Interviewer: The target is a SET domain-containing protein-lysine N-methyltransferase from Anaerolineales.

Target sequence: MIHPATELRYISPSIGFGVFATALIPQGTIVYVQDALEIVLPADHPLLTADIYQPILDKYSTVEKDGSRLLSWDIARYVNHSCQSNALSTGYGFEIAVRDIQPGEEITDDYGLFNLPYDMPCACGHPACRGSVRPSDFTALIQQWDTHLNAALAKLNSRQQPLWRYLDEETQTAVTNDLSSGDYRSVQALRH

Starting minibinder: MRRFSSPEEFNRAFEEALEEAKKLPREEQDAFAKNKLLEFGMELAAGQRVSFELEGERRSFEF

Here is the predicted structure of the unmutated complex.
């Protein structure tokens, strides 16, 4: 489930669609939650080997450690990659704004946190573009990601959180406890 | 409903639909582009917005 202050926007034939902010989304705002309505295909599901769905699953699904495929039911599935993204996956599984996202700005994520089993070419155009998103990024970038995420998580309680109610109780409890201690979960917890 | 073999094929078909929409009167363009997204099998939750640029203007509608 994506943040409500968003729209789907057509960018170009080569990129397709992306998700754009329709209002200011401050740093520390939850932008995506794996909610209870998310489509789950178990690892042995017949559709995972259906040729007609492979391009859709390859582009729009994430892979869990057990081989299950997750597909967002809303426009969250259209969030594009940037090597200098304005959102990151937290070690809790939800995604947070790591800087202020202005109205009309594209919401972007770092797919290096998605446990991709292959290299994905990237031409995001940023000066720090990695050229590819690689499985090795998860080892190389942990400290950099955790630095940005810890700064964002420290602001979570000071922000309006329209997605908080869609987090499961275990995740809400873990976040609440870690906010009290100031010791946040590392993205290393996402690693398969 | 039209089925595509890939997201890239969908994107090319929508780009062609936008070029066709430019040939219509302005008041018909938004309905034409919306109907193409529906024909192409785009499904969004009710109240979700989609937008695109056509002839230098941002066009948008809700599902």

Every structure and binding outcome here is predicted by computation, not measured.

What do E15Y, M42L and E43I do to the binder?

Designer: The variant comes out ahead in the prediction and becomes the reference. In the first helix, Y15 still lies against target P13, but now hydrogen-bonds to target Y10 through its backbone. In the loop, L42 keeps methionine's contact with target L8 and loses F17, as does binder F14. E43 only grazed target R77, whereas I43 makes a backbone hydrogen bond to it. That may help anchor the loop, though no mutation can be credited alone.

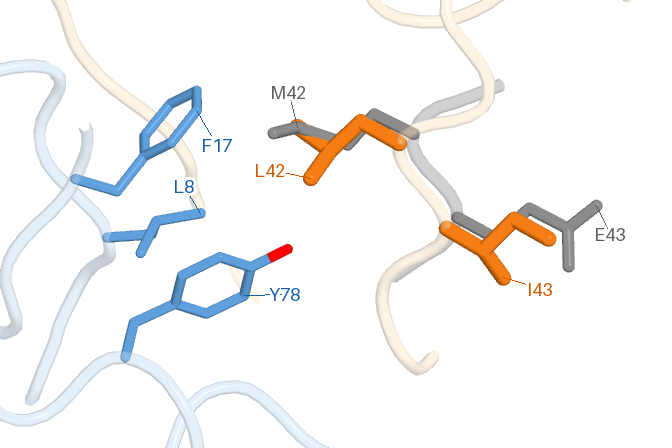
M42L and E43I near target L8, F17 and Y78, with old side chains gray, new ones orange and target residues blue. The close-ups each come from a single predicted structure, whose polar contacts are dashed; the text goes by what most predictions agree on, which may be fewer bonds.

Interviewer: What about L18P, in the first helix?

Designer: Predicted affinity decreases sharply, and no reliable pose emerges. L18 rests against target Y10. Proline lacks both leucine's reach and the backbone NH that a helix needs, so it probably disrupts the contact and the helix together.

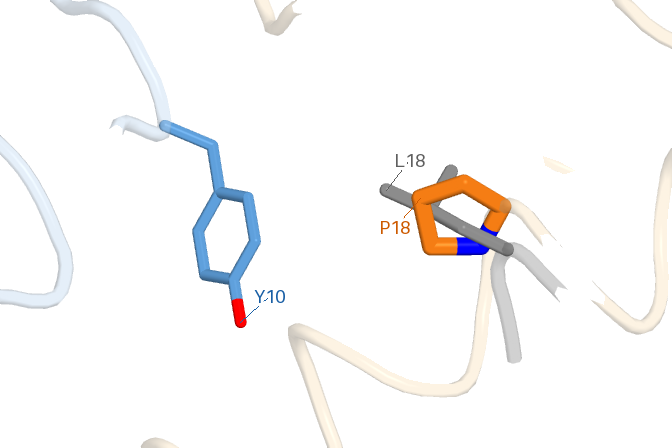
L18P beside target Y10, with the variant laid onto the earlier design's pose.

Interviewer: And F40Y with L44V?

Designer: The pair is expected to enhance affinity, so this is the new reference. Position 40, in the second helix, has no lasting target contact with either ring. In the loop, V44 keeps leucine's contact with target I75 and gives up L8. Meanwhile, binder L37 and L42 gain contact with target F17, and I43 packs against R77. The smaller valine may let its neighbors settle closer, but its effect can't be separated from the tyrosine's.

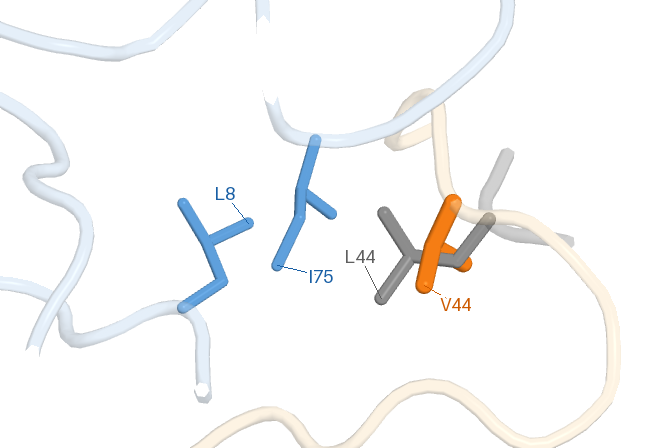
L44V with target L8 and I75.

Interviewer: How does a variant with F14V, A45T and Q48N fare?

Designer: It comes out behind in the prediction. V14 keeps target Y10 and adds F17, while T45 keeps W73 and adds D74. However, Q48 hydrogen-bonds to target D74 and the backbone of I75, and the shorter N48 merely touches I75. Binder V44 also loses I75. Asparagine may be too short to make those bonds, although the other mutations could contribute.

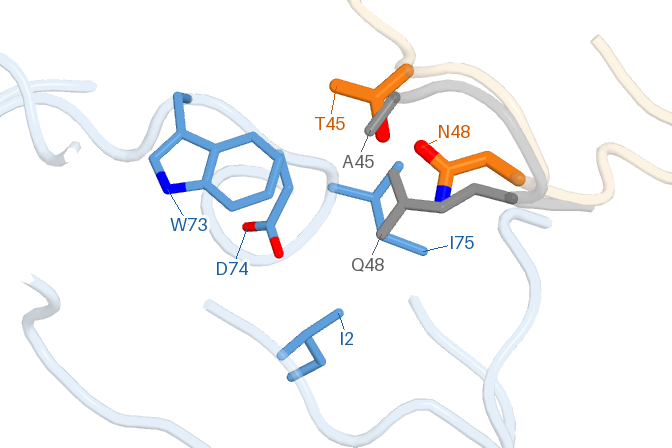
Q48N and A45T with target I2, W73, D74 and I75.

Interviewer: What happens with F14W and L18M?

Designer: They are predicted to be highly damaging. Both positions still touch target Y10, and W14 also reaches F17. Yet the backbone hydrogen bonds from binder N11 and Y15 to Y10 disappear, as does the salt bridge between binder E8 and target K59. The bulkier tryptophan may push the helix out of place, with methionine's part unclear.

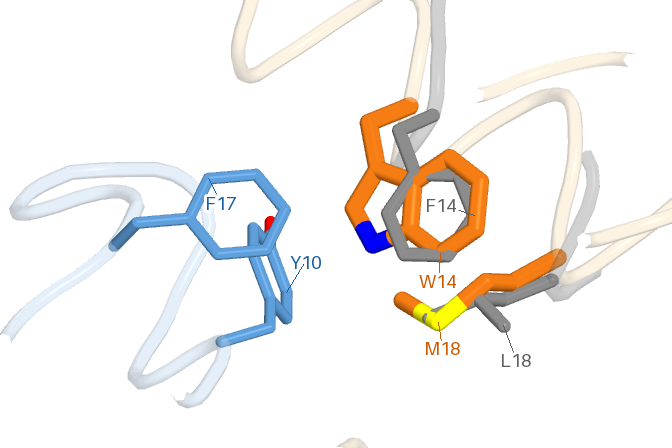
F14W and L18M with target Y10 and F17.

Interviewer: And L37K together with I43L?

Designer: That is computed to be very unfavorable, with no dependable binding pose. L37 packs from the second helix against target F17, an aromatic surface poorly suited to lysine's charge. I43 lies against target R77 and Y78, with a backbone hydrogen bond to Y78, and leucine's different branching might disturb that fit. Either mutation could be responsible.

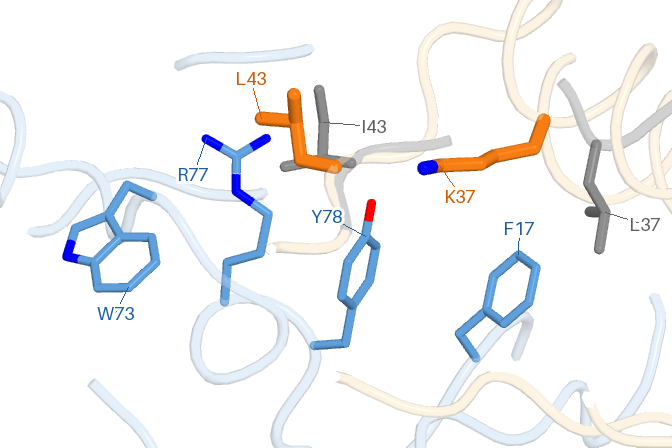
I43L and L37K with target F17, W73, R77 and Y78.

Interviewer: What does R58K do on the binder's second strand?

Designer: It is predicted to be tolerated, with essentially no change, so the reference keeps arginine. R58 packs against target R9 despite their shared positive charge. Lysine gives up that packing and forms a salt bridge with target E7, but remains near R9. The gain and loss may cancel.

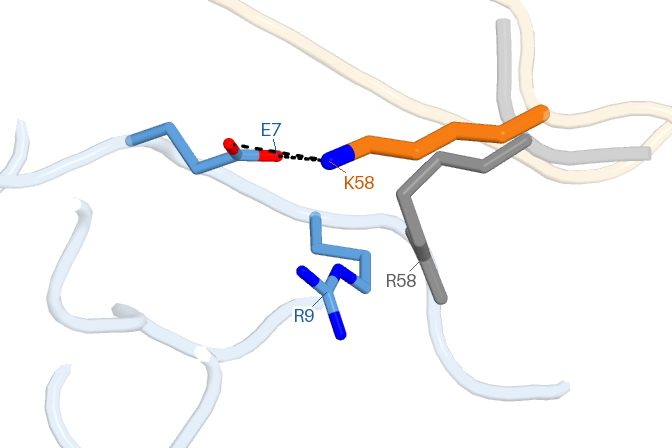
R58K with target E7 and R9.

Interviewer: How about S5W with F14D?

Designer: Predicted affinity drops steeply, and the binder has no convincing pose. S5, in the opening loop, only brushes target P55, whereas F14 packs against target Y10. Aspartate replaces that ring with a charge that would be costly to bury, which is a plausible cause. The large tryptophan could also interfere.

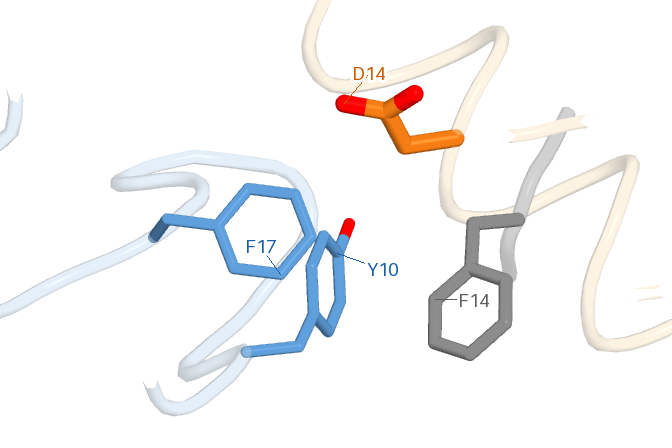
F14D with target Y10 and F17.

Interviewer: And F52Y, on the first strand?

Designer: It is expected to reduce affinity. Either ring only skims target Y10. Elsewhere, binder F14 gains contact with target F17, and binder R49 loses contact with target E7. These shifts don't clearly explain the cost of the added hydroxyl.

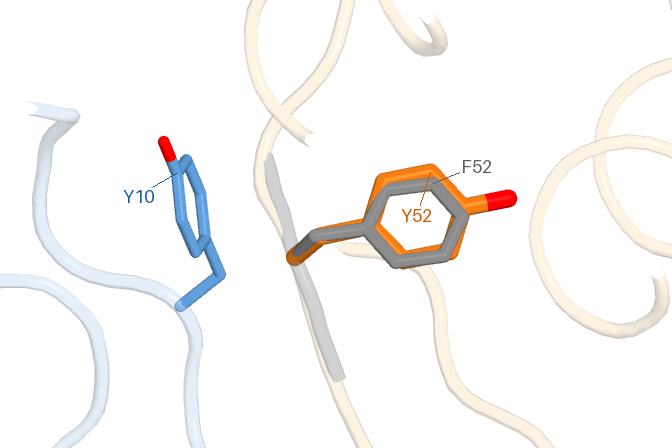
F52Y beside target Y10.

Interviewer: What comes of L38I, L42M and I43R?

Designer: Predicted affinity stays about level, and the reference stands. Position 38 remains off the interface, and M42 touches target L8 and F17 as leucine does. R43 trades isoleucine's contacts with target R77 and Y78 for a backbone hydrogen bond to R77. Binder A45 loses target W73, and Q48 loses its hydrogen bonds. In return, binder F14 reaches target F17 and S51 hydrogen-bonds to target R9. Those gains may compensate, which suggests that Q48's bonds aren't indispensable.

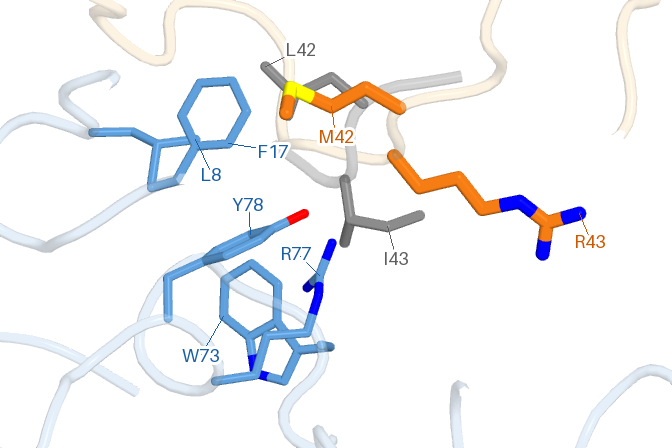
L42M and I43R with target L8, F17, W73, R77 and Y78.

Interviewer: What about N11S and Q48F?

Designer: The variant falls far behind in the prediction, without a trustworthy pose. N11 fits against target P13 and G16 while its backbone bonds to Y10, and serine would fill less of that space. At 48, phenylalanine cannot make glutamine's hydrogen bonds and puts a bulky nonpolar ring beside target D74. Both ends of the interface may suffer, but the blame can't be divided.

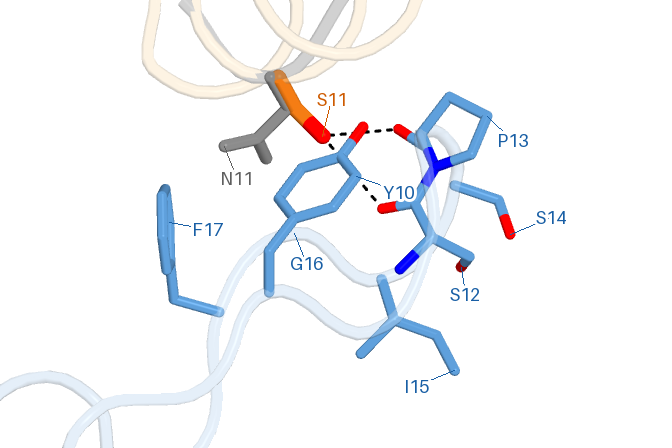
N11S with target Y10, P13, G16, F17 and neighboring residues.

Interviewer: And R3V, near the binder's N-terminus?

Designer: It is predicted to be advantageous and is carried forward as the reference. R3 only grazes target Y53, and valine makes no persistent contact, so the effect seems indirect. Binder P7 leaves target P55, K59 and Y60, while binder M1 picks up K59, I43 reaches Y60 and F14 gains F17. Removing the long, charged side chain may let the binder seat itself differently.

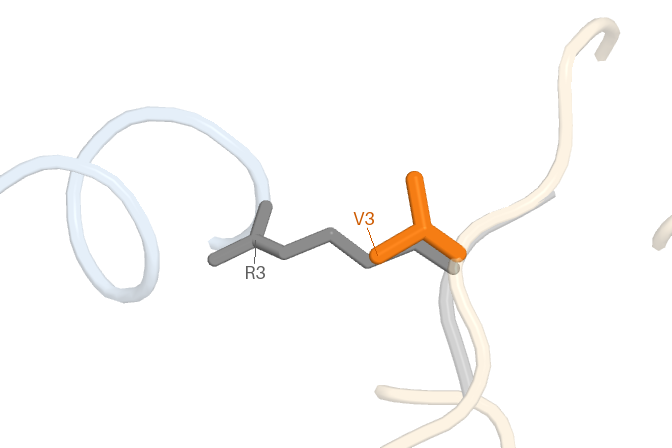
R3V, with the old binder laid onto the new pose and no target residue close enough to draw.

Interviewer: What does Y15D do?

Designer: Predicted affinity decreases. Aspartate still touches target P13, and a side-chain hydrogen bond to target Y10 replaces the backbone one. It probably covers the proline less well than an aromatic ring, and it is also a poor helix former.

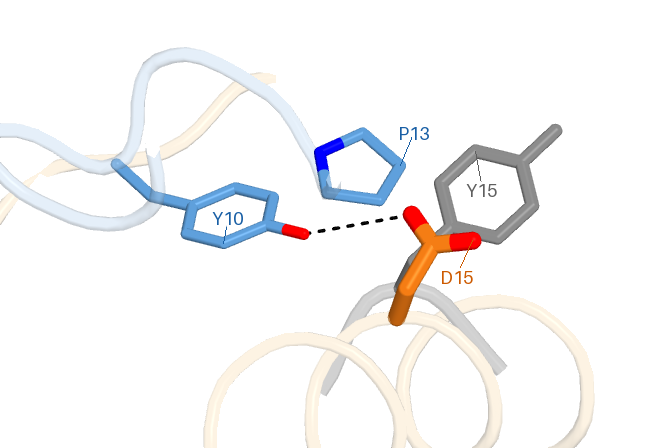
Y15D with target Y10 and P13.

Interviewer: And Y15D combined with F61V?

Designer: That is expected to reduce affinity greatly. D15 makes the same contacts as before, and position 61, on the second strand, has no steady hold on the target with either residue. Even so, the pose shifts. Binder L37 and L42 lose target F17, and M1 loses K59, while binder P7 regains target K59 and Y60, and E8 forms a salt bridge with K59. Since this is worse than Y15D alone, F61V appears to add harm, perhaps through the binder's fold.

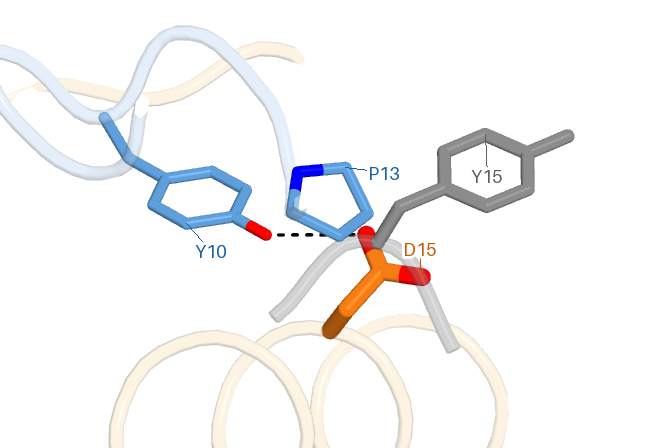
Y15D in this variant, with target Y10 and P13.

Interviewer: How do R12K and Q48L fare?

Designer: They are computed to be strongly unfavorable, leaving the pose unresolved. R12 hardly touches target P13, and lysine preserves its charge. Suspicion therefore falls on L48, which cannot hydrogen-bond to target D74 or the backbone of I75. Together with the phenylalanine variant, this suggests that a nonpolar group fits badly here, though neither was tested alone.

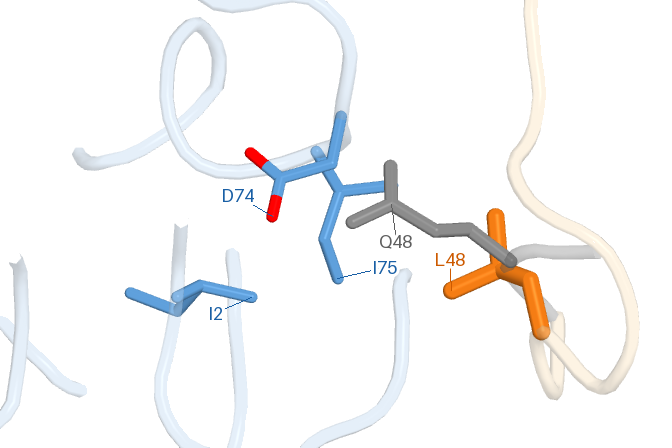
Q48L with target I2, D74 and I75.

Interviewer: What about Y15D with D30L and L38I?

Designer: The combination is predicted to be neutral and isn't kept. D15 again bonds to target Y10 and touches P13, while positions 30 and 38 in the second helix make no stable target contact before or after. Something in that pair seems to offset the aspartate's cost. Leucine favors a helix more than aspartate does, but the contacts offer no explanation.

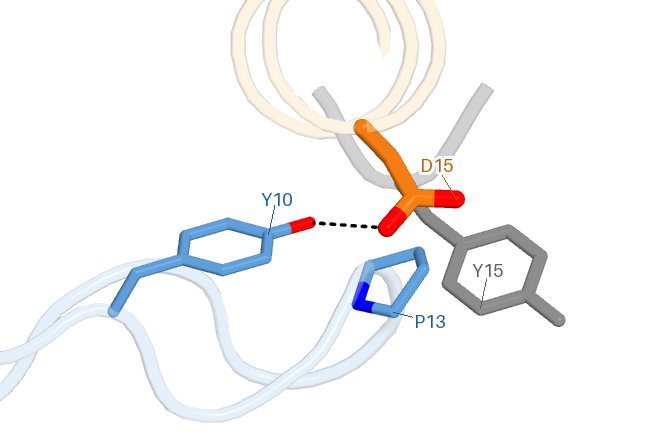
Y15D in the triple variant, with target Y10 and P13.

Interviewer: And F61V by itself?

Designer: It comes out behind in the prediction, though less so than with Y15D. Neither residue holds on to the target. Binder P7 returns to target P55, K59 and Y60, while binder M1 loses K59 and I43 loses Y60 and D74. The phenylalanine may support the binder's own core and so help position the loop.

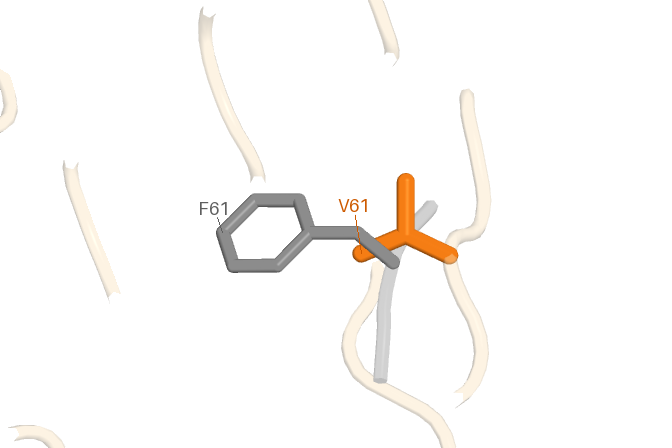
F61V, with no target residue close enough to draw.

Interviewer: Which design is best overall?

Designer: The reference carrying R3V, E15Y, F40Y, M42L, E43I and L44V. It comes out far ahead of the start in the prediction, with a confidently modelled interface.

Its sequence: MRVFSSPEEFNRAFYEALEEAKKLPREEQDAFAKNKLLEYGLIVAAGQRVSFELEGERRSFEF

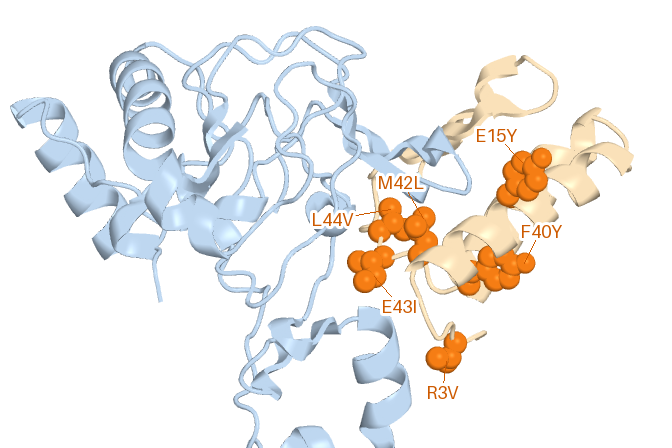
The final complex, with the target pale blue, the binder pale orange and side chains that differ from the start as orange spheres.

Interviewer: So what does this target want from a binder?

Designer: The predictions favor hydrophobic cover over the target strands bearing L8, Y10 and F17. Binder F10, F14, L18, L37, V50 and leucine or methionine at 42 supply it. N11 and the aromatic Y15 lie against target P13, with their backbones bonded to Y10. Binder R49 and S51 pair with the target's strand through backbone hydrogen bonds.

In the binder's loop, the predictions favor I43 against target Y60, W73, R77 and Y78, although a variant with arginine there holds level. They also favor compact V44 and A45 on target I75 and W73, and a long, polar glutamine at 48 for D74 and the I75 backbone. Away from direct contact, valine at 3 and phenylalanine at 52 and 61 are preferred.

The single mutations to avoid are L18P above all, then Y15D, F52Y and F61V. Evidence from combinations also argues against charges at 14 or 37, tryptophan at 14, and shorter or nonpolar side chains at 48.